Scientist: The target is UPF0125 protein CO611_07450, from Xanthomonadaceae.

Target sequence: MKIEMLAVWPERVQSQTLTLADGATVADALAASTLARDFPLAGMAIFGKRVTETTVLHEGDRLELLRALLADPKQSRRKRAEAAQAEKTAKNKDRR

Starting antibody Fv: VH: QVQLVQSGAEVKKPGSSVKVSCKASGYDFLSYSISWVRQAPGQGLEYLGYIIPLAGLPNYNDKFKGRVTITADKSTSTAYMELSSLRSEDTAVYYCARLNDEELDDGTDVWGQGTMVTVSS VL: DVVMTQSPLSLPVTLGQPASISCRSSQSLPKSYANNRFYWFQQRPGQSPRRLIYKASNRSSGVPDRFSGSGSGTDFTLKISRVEAEDVGVYYCMQEVGNTATFGQGTKLEIK

Predicted structure:
């Protein structure tokens, strides 16, 4: 099967077409590719949805290599605070 | 609160272009895809394509290849869909949507309110 | 090209009775992939669509438990155990294949 791998840098896109065995995973694609070696990989997506190394690939899939977001530090603190608050709320609900 | 707010209705002539905006708020715009879907009057839903704003590279339904352009402006948290060479059959409501997998995120899909585009001579 | 075929296209139902909508994909895909890329949407009159079911069988947050999805491979089913007045609308299946998606034609559910 053929898939496309994309490495998206701030000012350029690198792409590589991979030919893989049917039933190959994201891990197999990473191992077959040279794009991921120098890419500061923080995650991966197919169809804009996050995937993992165990995700099975199919003909025509476009595997997008994601680097770490250059997020505003203030926004990153909000996300961590919101996660912590959600966890506290879940624990308080369980104590009822 | 996660919201997608679209630009207002448009009336266009055949052969022209339309550009619909979709402003996102309440989440990390760069981390999630924005999909575009249309619905002709009295008809079903039709997928146009998506973009991950961080990646900056869209994907298109082959049916619209060459006529549709999907972009993102990171500074304003706004996605755009442009459809060129308009025809009367392009008359539809155009939606943007954030369609997450719930096992990786908070789980709710979010849709814009829709933008009516009318193509008439 | 993938074609998603829904049946029936028009579904009049008596309040409180069950309803069932079928969707068939024209493309044979590995079962795990097909199921993990299959969705049901609801569109009430005059509203934007909303997702009911993701990954073939999981209810989205806030969707009543009278909605259930089942099936695998090429054949999928949405069931409503007891139809309520608020369930009036059009139901769409959708499957993501590669980097695109295809909707079914829609099933219009009406109270008779």
């Amino acid at each position: 099967m053929k898939i496309e791998m994309l490495a998206v840098w701030p000012e350029r896109v690198q792409s590589q077409t991979l030919t893989l065995a049917d039933g190959a995973t994201v891990a197999d694609a990473l191992a077959a590719s040279t794009l991921a070696r120098d890419f500061p990989l923080a995650g991966m997506a197919i169809f804009g949805k996050r995937v993992t190394e165990t995700t099975v690939l199919h003909e025509g899939d476009r595997l997008e290599l994601l680097r770490a977001l250059l997020a505003d530090p203030k926004q990153s603190r909000r996300k961590r605070a919101e996660a912590a608050q959600a966890e506290k709320t879940a624990k308080n609900k369980d104590r009822r | 609160q996660v919201q997608l707010v679209q630009s207002g209705a448009e009336v266009k002539k055949p052969g022209s272009s339309v550009k619909v905006s979709c402003k996102a708020s309440g989440y990390d715009f760069l981390s999630y895809s924005i999909s575009w879907v249309r619905q002709a009057p009295g008809q079903g839903l039709e997928y146009l394509g998506y973009i991950i704003p961080l990646a900056g590279l869209p994907n298109y339904n082959d049916k619209f290849k060459g006529r549709v352009t999907i972009t993102a402006d990171k500074s304003t948290s706004t996605a755009y869909m442009e459809l060129s060479s308009l025809r009367s059959e392009d008359t539809a409501v155009y939606y943007c949507a954030r369609l997450n997998d719930e096992e990786l995120d908070d789980g709710t899909d979010v849709w814009g309110q829709g933008t009516m585009v009318t193509v008439s001579s | 090209d993938v074609v998603m075929t829904q049946s029936p296209l028009s579904l009049p139902v008596t309040l409180g009775q069950p309803a069932s909508i079928s969707c068939r994909s024209s493309q044979s895909l590995p079962k795990s992939y097909a199921n993990n890329r299959f969705y049901w949407f609801q569109q009430r009159p005059g509203q934007s669509p909303r997702r009911l079911i993701y990954k073939a069988s999981n209810r989205s947050s806030g969707v009543p438990d009278r909605f259930s999805g089942s099936g695998s491979g090429t054949d999928f089913t949405l069931k409503i155990s007891r139809v309520e007045a608020e369930d009036v609308g059009v139901y769409y299946c959708m499957q993501e294949v590669g980097n695109t998606a295809t909707f079914g034609q829609g099933t219009k559910l009406e109270i008779k």

Colleague: The structures and binding effects here are all computed estimates, which only experiments could confirm.

Scientist: Numbering each chain sequentially, could VH A55W with VL Y33L give the binder a tighter hold on the target?

Colleague: No, the predicted hold is looser. A small alanine in CDR-H2 becomes a bulky tryptophan, and CDR-L1 loses an aromatic ring. Neither design can be placed reliably on the target, so contacts cannot explain the result. The starting design remains the parent.

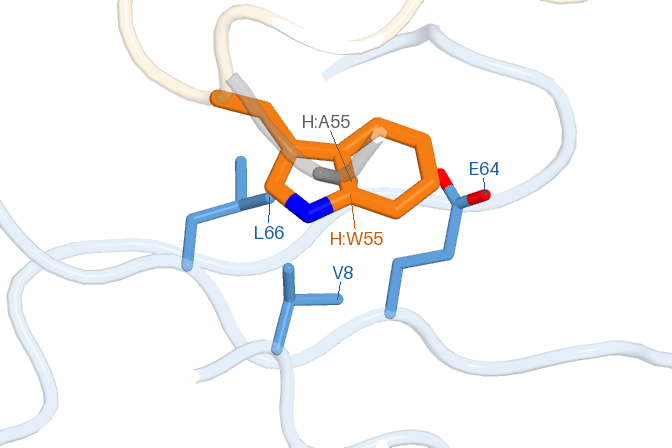
VH A55W is shown with target V8, E64 and L66, with the old side chain gray, the new one orange and target residues blue. Each close-up shows one of several predicted models, with close polar atoms joined by dashes; a bond that most other predictions lack is treated as absent in the text.

Scientist: Tell me what VH D101L with VL N99S does to affinity.

Colleague: It lowers predicted affinity. CDR-H3 trades a negative charge for a hydrophobic side chain, and CDR-L3 gets a smaller polar one. Again there is no dependable pose to interpret, and neither substitution is kept.

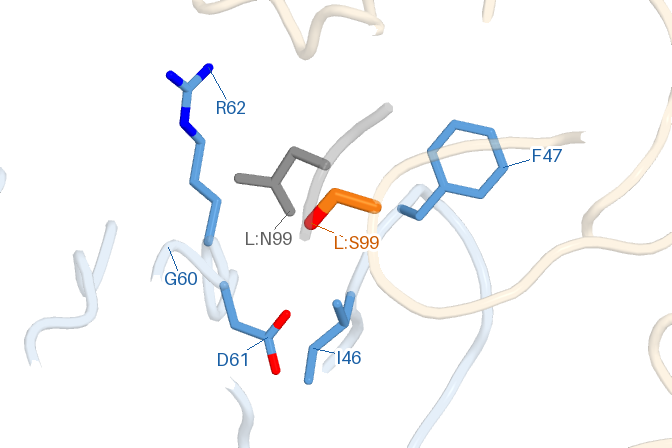
VL N99S is shown with target I46, F47, G60, D61 and R62.

Scientist: If we swap in VH D28L, VH P58I and VL Y33R, does the binder hold on any differently?

Colleague: Yes, it is predicted to hold less well. This trial removes an acid from CDR-H1 and a rigid proline from CDR-H2, and adds a positive charge to CDR-L1. With the pose still uncertain, the cause is unclear. The parent stays.

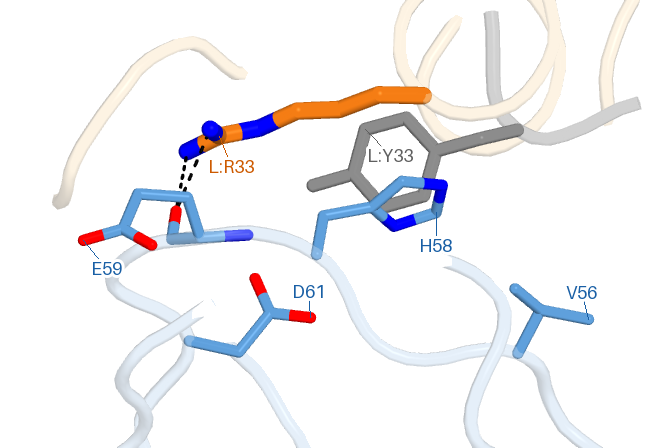
VL Y33R is shown with target V56, H58, E59 and D61.

Scientist: Assess whether VH A55M with VL G98K damages binding.

Colleague: It doesn't; predicted binding improves, and a well-defined pose emerges. VH M55 rests against target L6, V8, E64 and L66, a largely hydrophobic patch on the strands. Flexible methionine may fit a surface that alanine cannot reach and rigid tryptophan suits poorly. VL K98, in CDR-L3, makes no consistent contact at this stage, though the pairing prevents crediting methionine alone. Both enter the parent.

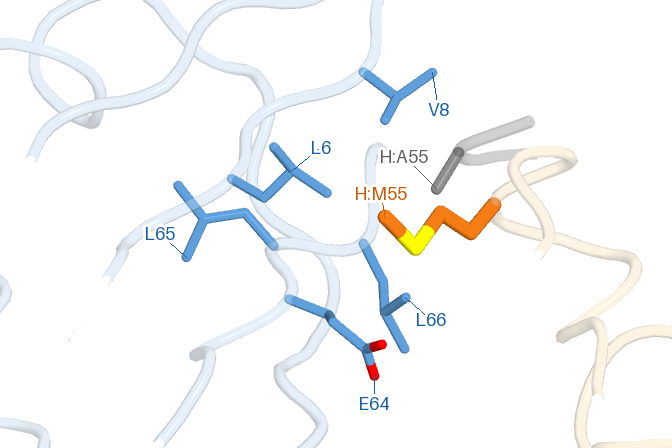
VH A55M is shown with target L6, V8, E64, L65 and L66.

Scientist: I was wondering whether VH N100E, VL Y33H and VL N99S make this a weaker binder.

Colleague: Not weaker; stronger, in fact, by prediction. In CDR-H3, VH N100 only grazes target G48 and K49, whereas the longer glutamate lies against target R50 and hydrogen bonds to its backbone. VL H33 preserves the tyrosine's packing with target H58, and neighbouring VL S32 gains a hydrogen bond to that histidine.

There are costs: VL S99 has less contact with target F47 than the asparagine, and VH D101 leaves target K49. All three substitutions carry forward, including VL N99S, which also belongs to a rejected pair.

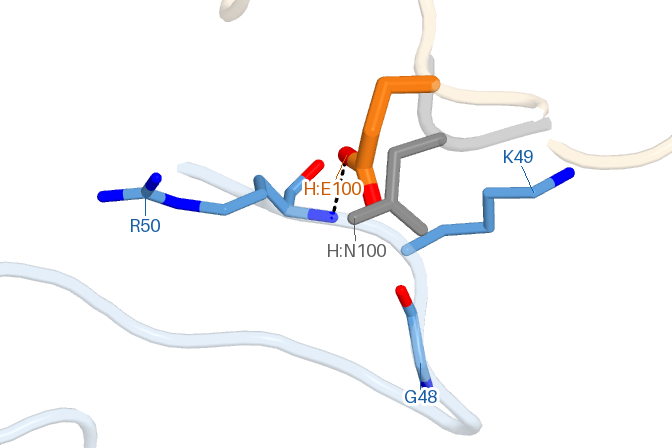
VH N100E is shown with target G48, K49 and R50, with the old binder overlaid on the new pose.

Scientist: In what direction, if any, would VH L54V, N59D and L99F move binding?

Colleague: Predicted binding stays about where it is. In CDR-H2, VH L54 touches target R67, while valine also meets target L66 and L69. VH D59 replaces asparagine's hydrogen bond and packing at target R62 with a salt bridge, and VH Y50 gains a hydrogen bond to that arginine.

However, in CDR-H3, VH F99 loses the leucine's backbone hydrogen bond to target K49, and VL R37 loses its salt bridge to target D61. Gains and losses may cancel. The parent is unchanged.

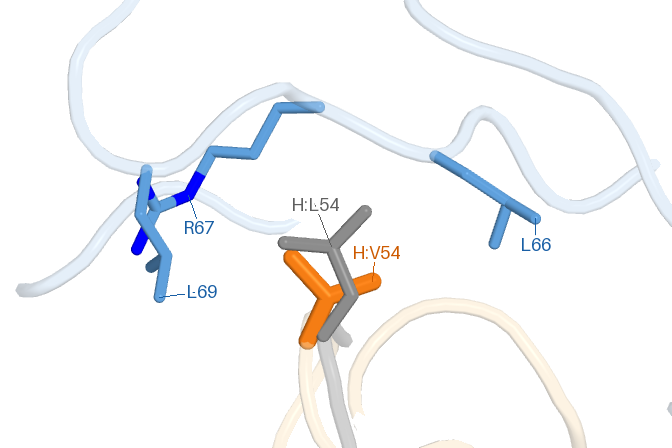
VH L54V is shown with target L66, R67 and L69, with the old binder overlaid on the new pose.

Scientist: Could VH I52A, VH E100Y and VL E96D give the binder a tighter hold?

Colleague: No, the predicted hold is far looser, with no reliable pose. In the parent, VH I52 in CDR-H2 covers target G48 and L66, VH E100 bonds to target R50's backbone, and VL E96 in CDR-L3 forms a salt bridge with target K49. Shortening two side chains and making the other aromatic could disturb all three sites. None is kept.

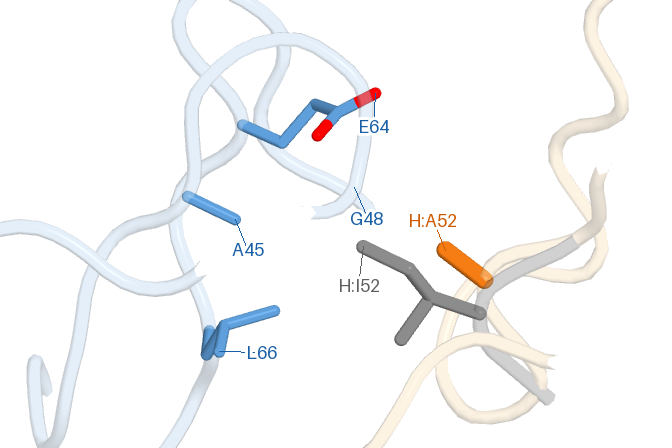
VH I52A is shown with target A45, G48, E64 and L66, with the variant overlaid on the parent's pose.

Scientist: Tell me what VH L54V and N59D do to affinity alongside VL N36R.

Colleague: Together they raise predicted affinity. The VH substitutions again bring broader hydrophobic contact and the salt bridge to target R62. In CDR-L1, VL N36 merely brushes target T55, but arginine hydrogen bonds to target V56's backbone, packs and hydrogen bonds with target H58, and forms a salt bridge with target D61. Its reach and positive charge appear to suit that loop. This trial also omits VH L99F, so the arginine's share is not isolated. All three join the parent.

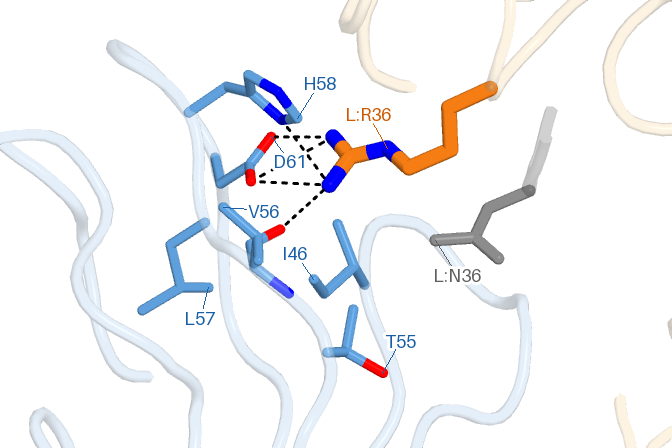
VL N36R is shown with target I46, T55, V56, L57, H58 and D61.

Scientist: If we swap in VH I52Y, L57I and L99F, does the binder hold on any differently?

Colleague: Yes, its modelled hold is much weaker, and the pose shifts. VH Y52 adds target A45 and R50 to the isoleucine's contacts, but VH I57, also in CDR-H2, keeps only target V8 and loses V13. VH M55 comes away from target L6. VH F99 exchanges the backbone hydrogen bond to target K49 for packing, while VL R37 approaches that lysine, positive against positive. The added contacts apparently cannot offset the disturbed fit, and the parent stays.

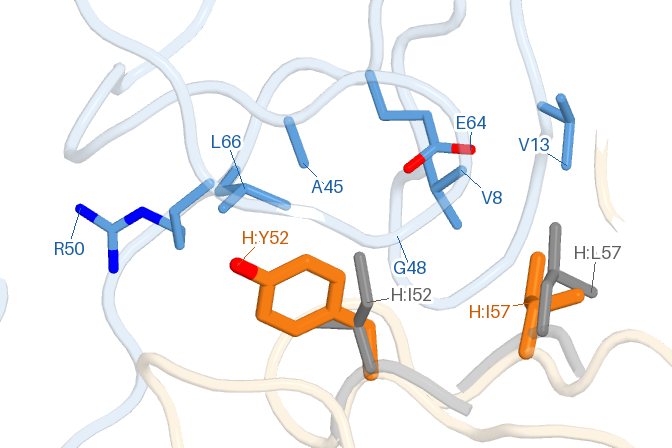
VH I52Y and L57I are shown with target V8, V13, A45, G48, R50, E64 and L66.

Scientist: Assess whether VH L99F with VL S60A damages binding.

Colleague: It does; predicted binding suffers. VH F99 only skims target K49, without the backbone hydrogen bond. VL position 60, in CDR-L2, has no lasting target contact as either residue. Elsewhere, VL R51 comes near target K49, which may be repulsive, and VL R36 loses its packing against target H58. Neither substitution is kept.

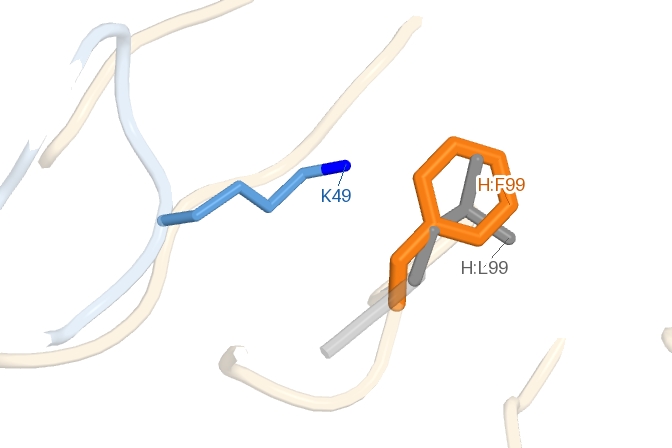
VH L99F is shown with target K49, with the old binder overlaid on the new pose.

Scientist: Might VH L99F with VL L29F make this a weaker binder?

Colleague: Not weaker, just about equivalent in the prediction. The backbone hydrogen bond disappears again, as does VL R36's packing with target H58, but here VH F99 sits against target K49. VL position 29, in CDR-L1, engages the target in neither form. So losing that bond is not always costly overall, although no trial containing VH L99F improves on its parent. The parent stands.

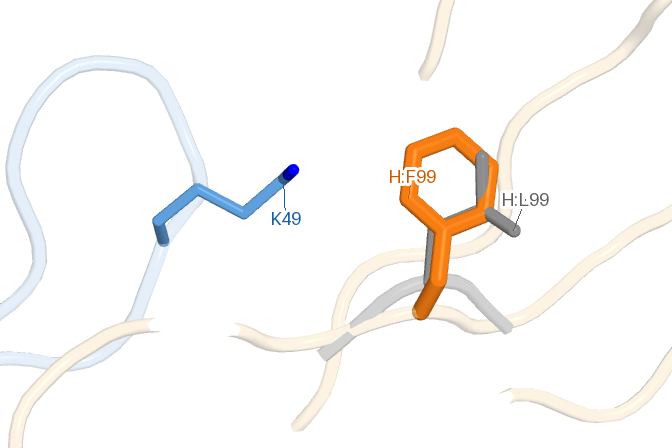
VH L99F is shown beside target K49, with the old binder superimposed on this variant's pose.

Scientist: In what direction, if any, would VH I52S with VL H33T move binding?

Colleague: Sharply downward, by prediction, and the pose becomes uncertain. Small, polar serine probably cannot replace isoleucine against target G48 and L66, and threonine lacks the ring that lies against target H58. Either loss could matter, and both substitutions are dropped.

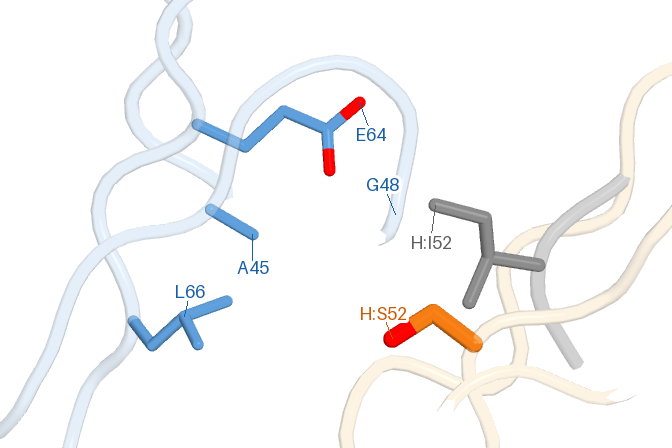
VH I52S is shown with target A45, G48, E64 and L66.

Scientist: Could VH E102G with VL A101M tighten the hold?

Colleague: Yes, a tighter hold is predicted. VH position 102, in CDR-H3, has no persistent target contact before or after, and VL M101, in CDR-L3, just reaches target K49 where alanine does not. The clearer gains lie elsewhere: VH I52 meets target E64, VH D101 returns to target K49, and VH E103 hydrogen bonds to target T55. Glycine may let the loop settle differently, though that is an inference. Both carry forward.

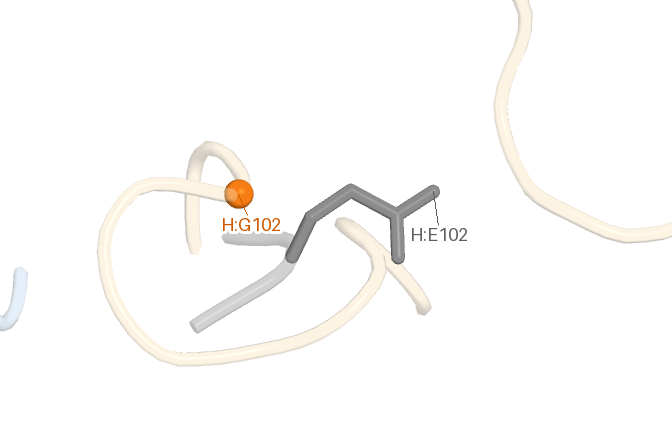
VH E102G is shown with no target residue close enough to draw.

Scientist: Tell me what VH E103D, VH G107D and VL L29F do to affinity.

Colleague: They raise computed affinity. The shorter VH D103 keeps the hydrogen bond to target T55, and neighbouring VH L104 now nestles against target V51 and T52. Neither VH position 107, also in CDR-H3, nor VL position 29 contacts the target consistently, before or after. A shorter acid might draw the loop closer, but the contributions cannot be separated. This becomes the parent.

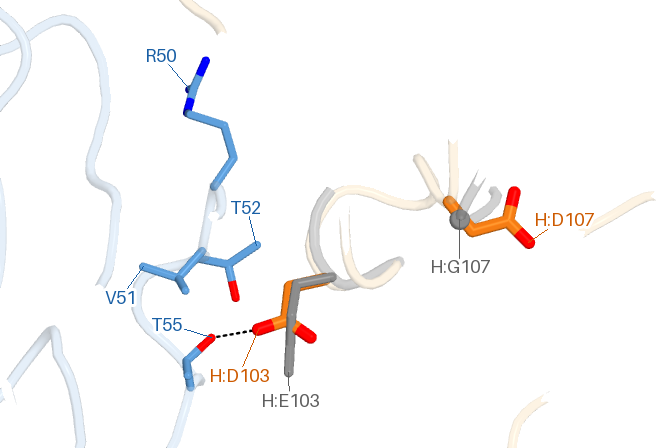
VH E103D and G107D are shown with target R50, V51, T52 and T55.

Scientist: If we swap in VH Y50T, VH D103K and VL E96P, does the hold change?

Colleague: Yes, the predicted hold is far weaker, and no dependable pose remains. In the parent's CDR-H2, VH Y50 lies against target F47 and G48 and hydrogen bonds to target R62, E64 and the G48 backbone. Threonine is probably too short to do all that. Lysine reverses the charge of the residue bonding to target T55, and proline may distort CDR-L3 where VL E96 lightly touches target F47 and K49. The parent stays.

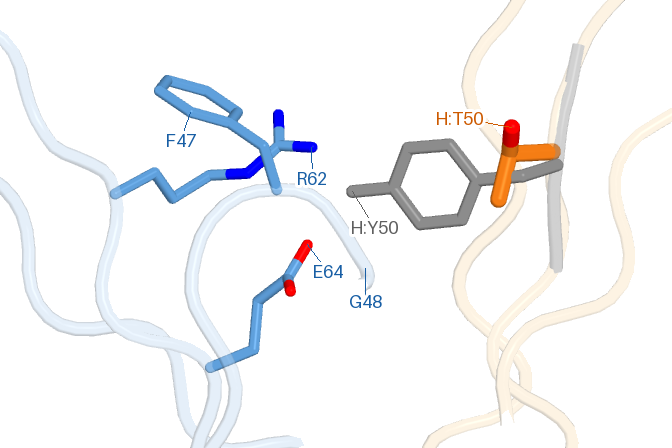
VH Y50T is shown with target F47, G48, R62 and E64, with the variant overlaid on the parent's pose.

Scientist: Which design comes out best overall?

Colleague: The current parent, which is predicted to bind far better than the start and has a confidently modelled interface. It carries VH L54V, A55M, N59D, N100E, E102G, E103D and G107D, with VL L29F, Y33H, N36R, G98K, N99S and A101M.

Its sequence: VH: QVQLVQSGAEVKKPGSSVKVSCKASGYDFLSYSISWVRQAPGQGLEYLGYIIPVMGLPDYNDKFKGRVTITADKSTSTAYMELSSLRSEDTAVYYCARLEDGDLDDDTDVWGQGTMVTVSS VL: DVVMTQSPLSLPVTLGQPASISCRSSQSFPKSHANRRFYWFQQRPGQSPRRLIYKASNRSSGVPDRFSGSGSGTDFTLKISRVEAEDVGVYYCMQEVKSTMTFGQGTKLEIK

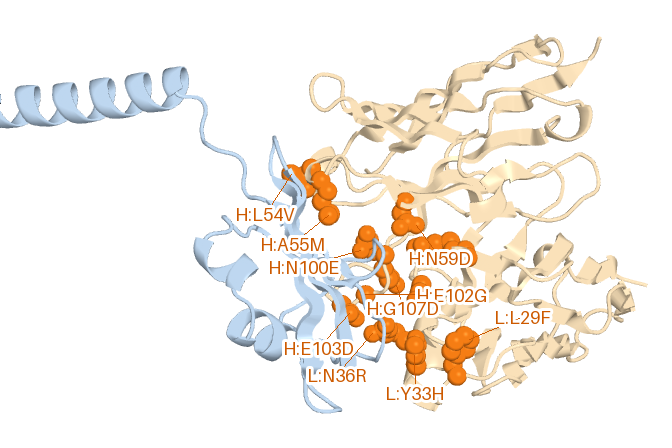
The whole final complex is shown with the target pale blue, the binder pale orange and side chains that differ from the start as orange spheres.

Scientist: So what does this target want from a binder?

Colleague: The predictions favor aliphatic side chains and methionine in CDR-H2, with VH I52, V54, M55 and L57 covering target L6, V8, V13, L66 and L69. Beside them, they favor VH Y50 for both its ring and its hydrogen bonds, and an acid at VH 59 facing target R62. In CDR-H3, acids at VH 100 and 103 bond to target R50's backbone and T55, while VH L104 supplies packing. In CDR-L1, VL H33 lies against target H58, and VL R36 and R37 pair with target D61.

The predictions disfavor combinations that shrink VH I52 or make it aromatic, remove the rings at VH 50 or VL 33, or bring positive charge near target K49, and they show no benefit from phenylalanine at VH 99. Because every trial combines substitutions, each single-position preference remains an inference.